# Substitutions in a minibinder against Nocardia RsbW

Target, the serine-protein kinase RsbW from Nocardia: MMIQRPRQAQPSTPLRVRLPAEPRNLVMVRRALRDWLPTTGMASERVDDVVLAVTEVCSNAIEHGYRDRPGTVHVEGWATRSAVHLVVTDHGRWRPPRPDPGEVRGRGLRLVRALVPEVRLETGSTGTSVELRLPLSG

Starting design, an 80-residue minibinder: ELLMAFDFDPDDPDGAIELNAYRERDPRTGRPYTLFTARRTGPDGILEYVLIPTDNPRRAAFYRRNPEALEALARALLAQ

The predicted pose of the binder on its target:
């Protein structure tokens, strides 16, 4: 029984999750991603790795941008025919400290880069954005 | 643990919004709290979530008894 007439031009509806920058909110981010990623056409065996990578990015964003009360983290996702794109943006109220704070979780981004082939970090005065690109045909 | 899935109006002129309440524990402190979530597909086709963790049990009970207040908060947060 065929119930979808037009072939899906995009694999899924884009995703946007807004959360206070608190580690306890990561449980729902993981749940939202586990529900959303299969709709992109992503192979089921990849989903857990991607959830782990995004969770690590969110955890780093919370640790860097978190101040009592004000911080938010945004997770945005969309799919094209060739890739799933995920962007984690923090809107920390204060600039990160020194250019090399020593406390930067380089190990955390190393895990992300081990799980996701294309990772781009962008840091600015208003926050940090981490972009992940996950090829669907590989 | 899902505590409550609120009824929603599919004909809402501002768009249907799905509200849920979960019992969660803060993994760092072990303290229980209520996590409210709001989910909708906006008119631009984007699936949007907002998370509303609520520590104060009286406030959580208020939202569970008064979903219209929770909905108003959620819609305000989604509009940001």
């Amino acid at each position: 029984m065929m119930i979808q007439r037009p072939r899906q031009a995009q694999p899924s509806t884009p995703l946007r999750v807004r959360l206070p920058a608190e580690p306890r909110n990561l449980v729902m981010v993981r749940r939202a991603l586990r529900d959303w990623l299969p709709t992109t056409g992503m192979a089921s065996e990849r989903v857990d790795d991607v959830v782990l990578a995004v969770t690590e990015v969110c955890s780093n964003a919370i640790e860097h941008g978190y101040r009592d009360r004000p911080g938010t983290v945004h997770v945005e996702g969309w799919a094209t025919r060739s890739a799933v794109h995920l962007v984690v943006t923090d809107h920390g109220r204060w600039r990160p400290p020194r250019p090399d704070p020593g406390e930067v979780r380089g190990r955390g981004l190393r895990l992300v880069r081990a799980l996701v082939p294309e990772v781009r970090l962008e840091t600015g005065s208003t926050g940090t954005s981490v972009e992940l690109r996950l090829p669907l045909s590989g | 643990e899902l505590l409550m899935a609120f009824d929603f109006d599919p004909d809402d002129p501002d768009g249907a919004i799905e509200l849920n309440a979960y019992r969660e524990r803060d993994p760092r402190t072990g303290r229980p709290y209520t996590l409210f979530t709001a989910r909708r597909t906006g008119p631009d086709g984007i699936l949007e979530y907002v998370l509303i963790p609520t520590d104060n049990p009286r406030r959580a009970a208020f939202y569970r008894r008064n979903p219209e207040a929770l909905e108003a908060l959620a819609r305000a947060l989604l509009a940001q």

The site comprised the target's strand around Leu15 to Leu19 and the adjacent helix bearing Arg24, Met28 and Arg31. The binder's fourth strand paired with that strand through backbone hydrogen bonds, while its second and third strands lay against the helix. All structures and changes in binding described here were computed, not measured.

## 1. Y33F

When Y33F was introduced into the starting design, predicted binding improved. The binder's Tyr33, on strand 3, had rested against target Arg24 and hydrogen-bonded to its backbone. Phenylalanine kept only the packing, suggesting that the ring mattered more than the hydroxyl. Elsewhere, binder Glu24 reached target Val27 and formed a salt bridge with Arg31, binder Pro27 met target Pro23, and binder Leu35 left target Met28. This candidate became the current lead.

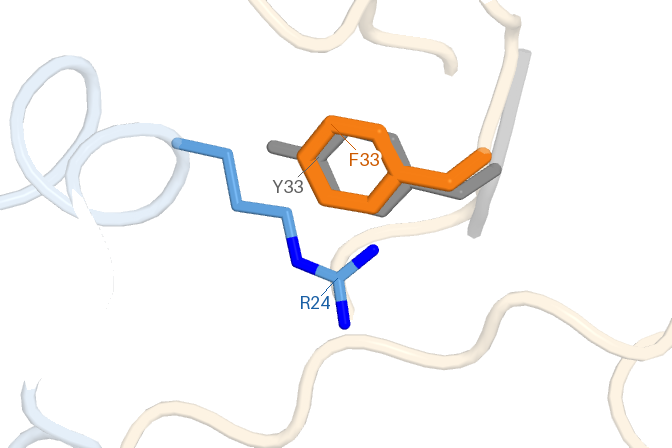
Y33F beside target Arg24, with the old side chain gray, the new one orange and the target blue. In every panel, a dashed line is a polar contact in that particular model; the description keeps to bonds found in a majority of the models.

## 2. E24Y, L47G and V50A

Once E24Y, L47G and V50A were introduced, the predicted interaction weakened greatly. No reliable bound arrangement emerged, and the current lead stayed. Binder Glu24 had paired with target Arg31, binder Leu47 had lain against target Leu15 within the strand pairing, and binder Val50 had grazed target Arg18. Losing the charge or placing flexible glycine in a strand could each have been costly.

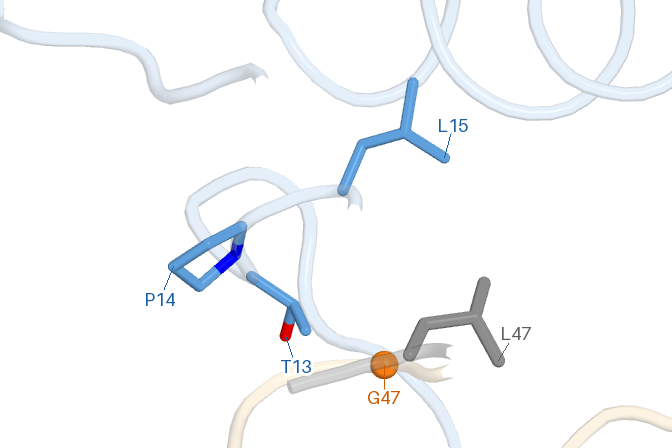
L47G with target Thr13, Pro14 and Leu15.

## 3. D55Y

D55Y was a heavy loser for predicted binding, and was dropped. The binder's Asp55, in a loop, had formed a salt bridge with target Arg24; with tyrosine there, the complex could not be modelled with confidence. A bulky, neutral ring probably made a poor replacement for a small carboxylate facing arginine.

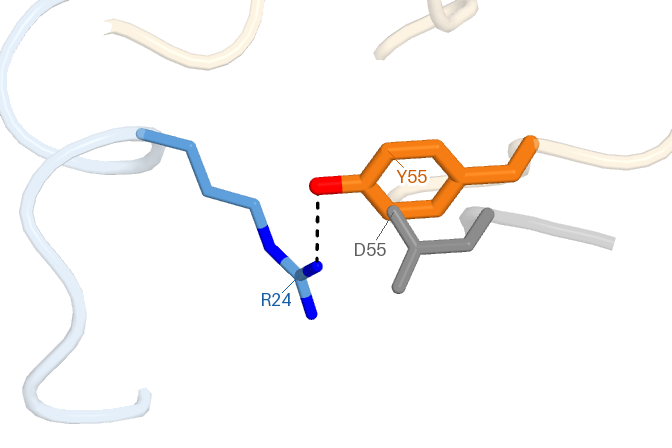
D55Y with target Arg24.

## 4. E71A and L77I

In this binder, E71A and L77I together boosted predicted binding, giving a new current lead. Both sat in the binder's second helix. Position 71 had no persistent target contact before or after, and position 77 kept its backbone hydrogen bond to target Arg18. The contacts did not explain the gain, and neither substitution was tested alone.

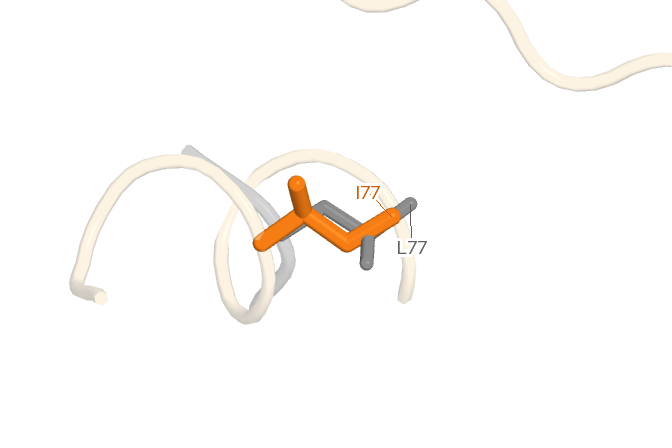
L77I, with no target residue near enough to draw.

## 5. L47Q and Y49L

When L47Q and Y49L were introduced, the modelled complex was much weaker, and both were discarded. Binder Leu47 and Tyr49 had made backbone hydrogen bonds to target Pro14, Arg16 and Arg18, with their side chains covering Leu15 and, for tyrosine, Val17, Met28 and Ala32. Their replacements only brushed the target's arginines.

Binder Ile46 and Glu48 took over backbone bonds to target Pro14 and Arg16, losing their side-chain contacts there. The strand appeared to have slipped out of register, perhaps because polar glutamine suited the nonpolar face poorly.

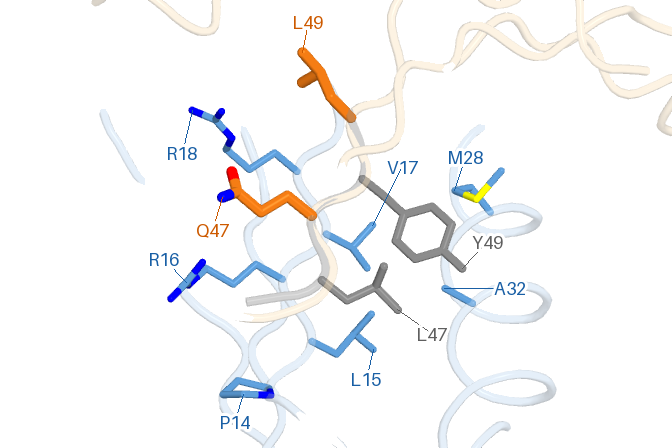
Y49L and L47Q with target Pro14 to Arg18, Met28 and Ala32.

## 6. Y22W, Y49V and L78F

For Y22W, Y49V and L78F, the affinity prediction was an improvement over the current lead, and all three were carried forward. Binder Trp22 covered target Met28 and Arg31, as tyrosine had. Binder Val49 kept the backbone bonds to target Arg16 and Arg18, but its side chain reached only Val17. Binder Phe78 gave up a backbone bond to target Arg18, while binder Val50 settled against that arginine.

Valine's preference for strands may have steadied the pairing, although no substitution could be credited individually.

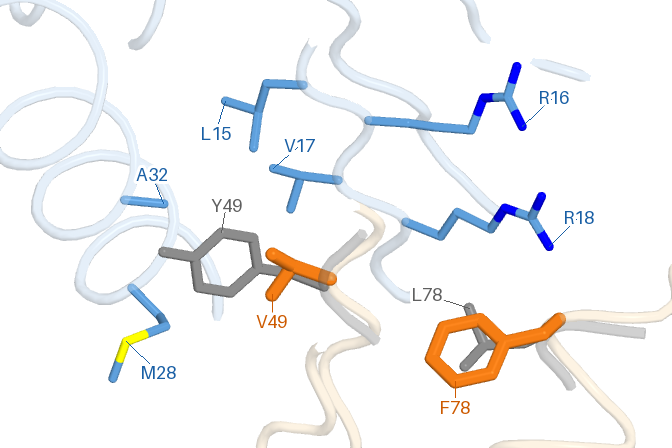
Y49V and L78F with target Leu15 to Arg18, Met28 and Ala32.

## 7. T37R and Q80Y

With T37R and Q80Y in the current lead, predicted binding declined steeply. No dependable docking remained, and neither was kept. Binder Thr37 had packed against target Met28, whereas the terminal Gln80 had hardly met target Arg18. A long, charged arginine crowding the methionine seemed the likelier problem.

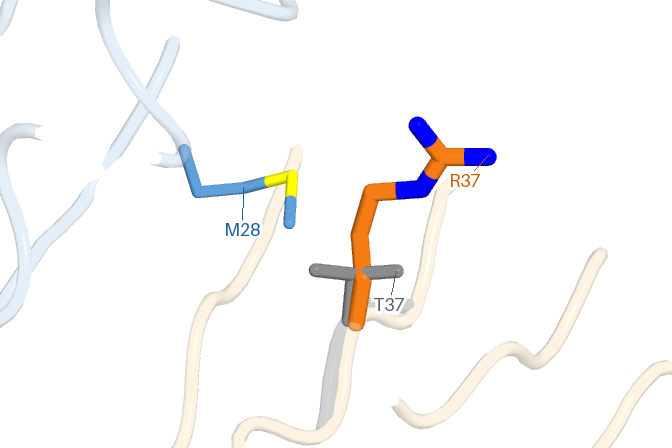
T37R laid onto the earlier design's pose, with target Met28.

## 8. R59V

Once R59V was introduced, the modelled interaction weakened, so Arg59 stayed. Neither side chain at this position in the binder's first helix made lasting contact with the target, leaving the loss unexplained at the interface. Valine is a poorer helix former than arginine and may have unsettled the binder itself.

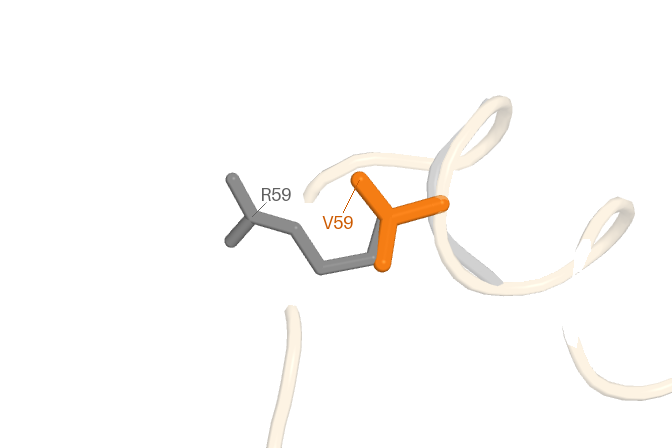
R59V, with no target residue close enough to show.

## 9. V50I

V50I counted as roughly neutral for predicted binding and was not adopted. Binder Val50 had packed against target Arg18, which isoleucine touched only lightly. Both are branched, strand-favoring residues, and the extra carbon apparently offered nothing.

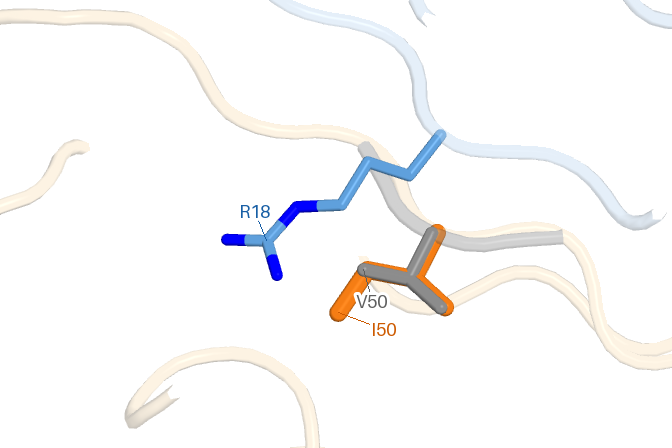
V50I with target Arg18.

## 10. T41I

In this binder, T41I did not appreciably alter predicted binding. Binder Thr41, on strand 3, had no regular target contact, and isoleucine just skimmed target Thr13. So marginal a touch was probably too little to matter, and threonine was retained.

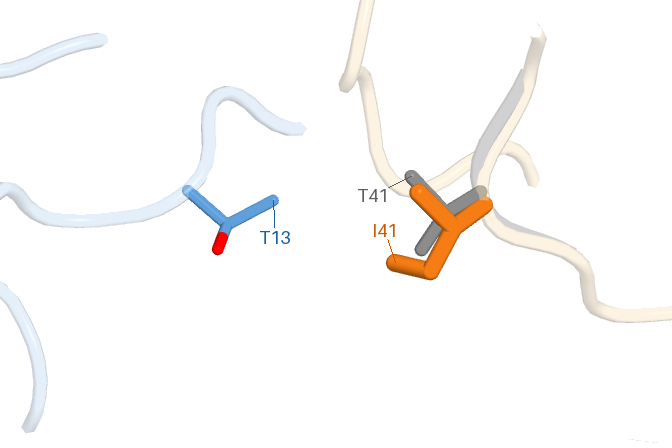
T41I with target Thr13.

## 11. G15A and N56D

When G15A and N56D were introduced, the modelled complex was about as tight as before. Both positions lay in binder loops and made no sustained target contact in either form, consistent with the lack of effect. The current lead was unchanged.

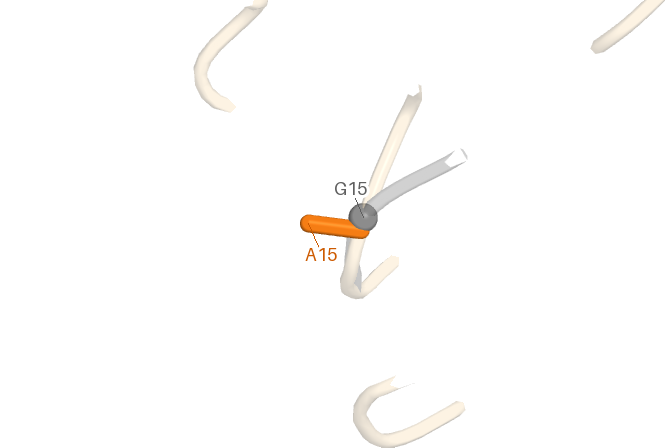
G15A, with no target residue within drawing range.

## 12. T37I, I46S and V50I

The affinity prediction for T37I, I46S and V50I was a decline from the current lead, and the set was dropped. Binder Ile37 still met target Met28, and Ile50 again only grazed target Arg18. Binder Ile46 had covered target Pro14, Leu15 and Arg16, but serine reached only Pro14. Binder Glu48 lost its salt bridge to target Arg18, while binder Asp44 gained one to Arg16. Reduced nonpolar cover at position 46 was one plausible cause.

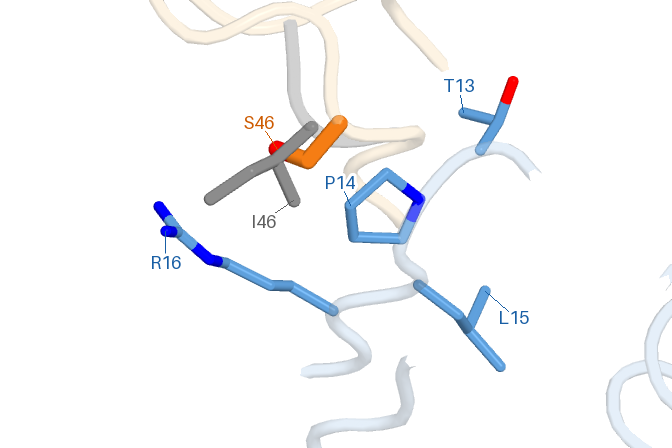
I46S with target Thr13, Pro14, Leu15 and Arg16.

## 13. W22Y

When W22Y was introduced into the current lead, predicted binding held about steady, and tryptophan stayed. The binder's restored Tyr22 lay against target Met28 but no longer against Arg31. Either aromatic ring seemed adequate, suggesting that candidate 6 owed its gain mainly to Y49V, L78F or both.

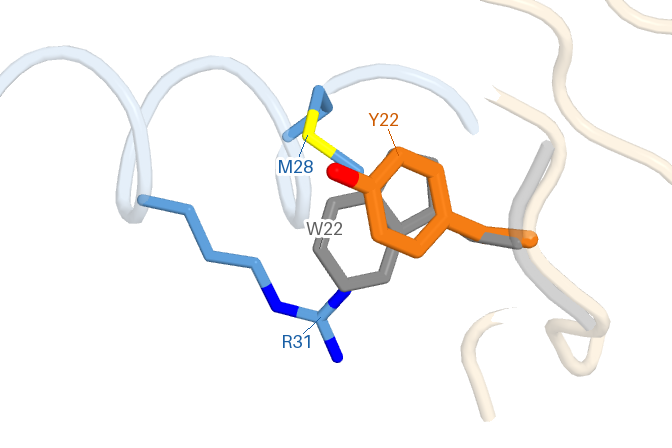
W22Y with target Met28 and Arg31.

## 14. R28H, F33N and L47Q

Once R28H, F33N and L47Q were introduced, the computed interaction weakened sharply. The binder could not be placed with confidence, and none was kept. Binder Arg28, Phe33 and Leu47 had packed against target Pro23, Arg24 and Leu15, respectively. Replacing a ring and a leucine with polar amides probably stripped nonpolar contact from both the helix and the strand, though the individual effects were not separated.

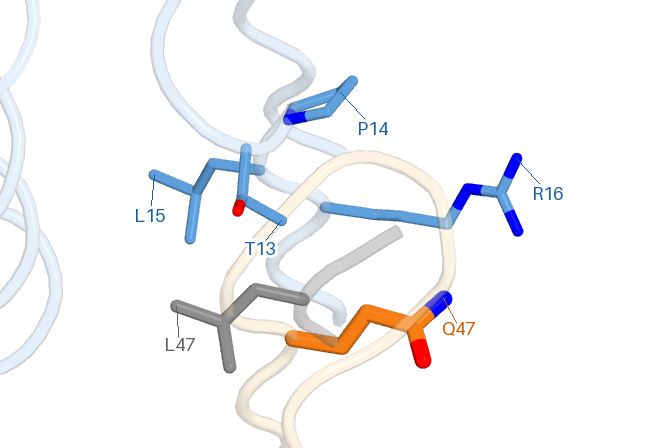
L47Q laid onto the earlier design's pose, with target Thr13 to Arg16.

## 15. P27G, E48L and L51V

P27G, E48L and L51V made a losing combination for predicted binding, by a wide margin, and were set aside. Binder Gly27 lost proline's contact with target Arg24, although binder Asp26 gained a salt bridge there. Binder Leu48 lay against target Arg16 but could not reproduce glutamate's salt bridges to Arg16 and Arg18, and binder Val50 also left Arg18.

Binder Val51 retained leucine's backbone bond to target Arg18 and its contacts with Leu19, Asn25 and Met28. The lost charge pairing and a floppier loop were therefore the more evident suspects.

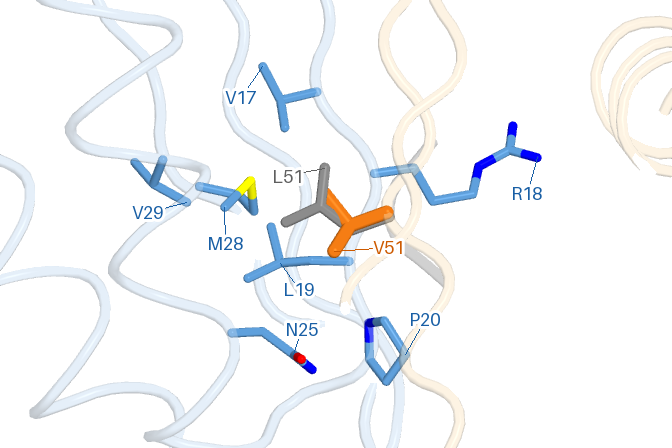
L51V with target Val17 to Pro20, Asn25, Met28 and Val29.

## 16. T37I and I46S

In this binder, T37I and I46S greatly reduced predicted binding, and the current lead stood. Binder Ile37 kept the contact with target Met28, while Ser46 touched target Pro14 and Arg16 but lost Leu15. Again, binder Asp44 gained a salt bridge to target Arg16 and binder Glu48 lost its bridge to Arg18.

The pair was thus unfavorable without V50I, although either member could have been responsible. The contacts did not explain why candidate 12 had lost less.

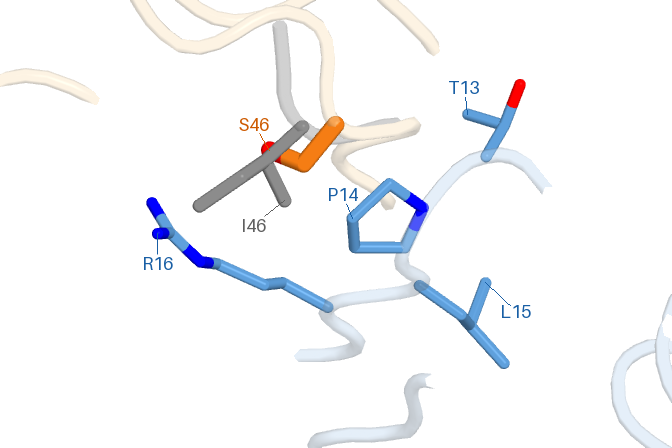
I46S beside the target stretch from Thr13 to Arg16.

## 17. F33E and L51Q

When F33E and L51Q were introduced, the predicted complex was far weaker, with no trustworthy binding geometry, and both were rejected. Binder Phe33 had rested on target Arg24, and binder Leu51 had nestled among target Leu19, Asn25 and Met28. Glutamine may have been too polar for that recess, and any attraction between glutamate and arginine was not enough to save the combination.

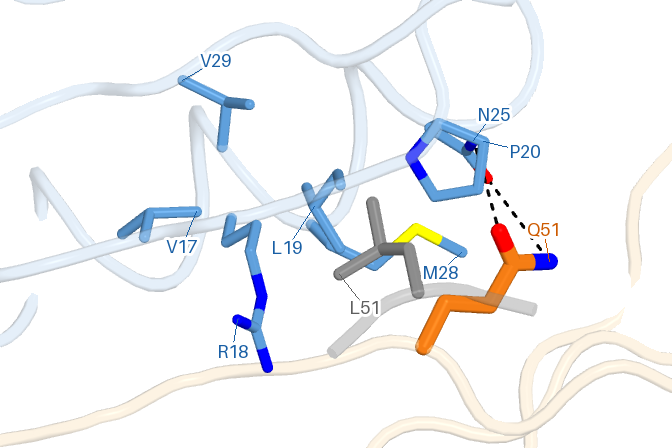
L51Q with target Val17 to Pro20, Asn25, Met28 and Val29.

## 18. W22Y, F33Y and V49Y

For W22Y, F33Y and V49Y, the affinity prediction was a large decline from the current lead, and none was retained. Binder Tyr22 still covered target Met28 and Arg31. Binder Tyr33 regained its hydrogen bond to the backbone of target Arg24, and binder Tyr49 again reached target Leu15, Met28 and Ala32 as well as Val17.

These richer contacts did not account for the loss. Since W22Y alone had been neutral, the result pointed toward position 33, position 49 or the combination, and showed that more contact need not mean better predicted binding.

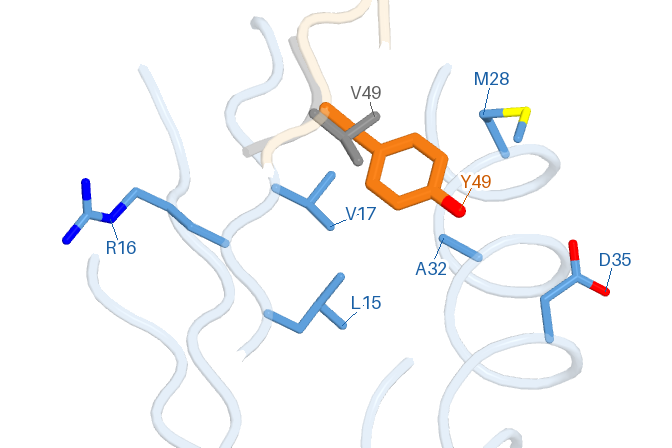
V49Y with target Leu15, Arg16, Val17, Met28, Ala32 and Asp35.

## The final design

The best design overall was candidate 6: ELLMAFDFDPDDPDGAIELNAWRERDPRTGRPFTLFTARRTGPDGILEVVLIPTDNPRRAAFYRRNPEALAALARAIFAQ

It carried Y22W, Y33F, Y49V, E71A, L77I and L78F. Its predicted binding was far better than that of the starting design, and its interface was modelled with confidence.

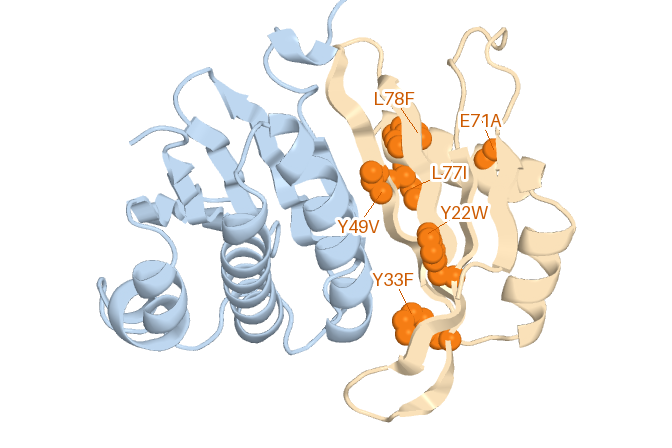
The final complex, with the target pale blue, the binder pale orange and side chains that differ from the start as orange spheres.

## What the target wants from a binder

The predictions favored a binder strand paired in register with the backbone of target Pro14, Arg16 and Arg18. Nonpolar side chains suited binder positions 46, 47, 49 and 51, covering target Pro14, Leu15, Val17 and Leu19, and a compact valine sufficed at 49. Either valine or isoleucine served at 50.

Against the target helix, they favored phenylalanine over tyrosine at binder position 33, an aromatic ring at 22, and the original threonine at 37 beside target Met28. Acidic binder residues complemented the target's arginines: Asp55 for Arg24, Glu48 for Arg16 and Arg18, and Glu24 for Arg31.

The changes to avoid were loss of those acids, polar residues at binder positions 33, 46, 47 or 51, glycine in the paired strand, and arginine at 37. Of these, only the loss of Asp55 was tested alone, so the rest were inferences from combinations. Positions away from the interface also mattered, as valine in place of binder Arg59 lowered predicted binding without any steady target contact.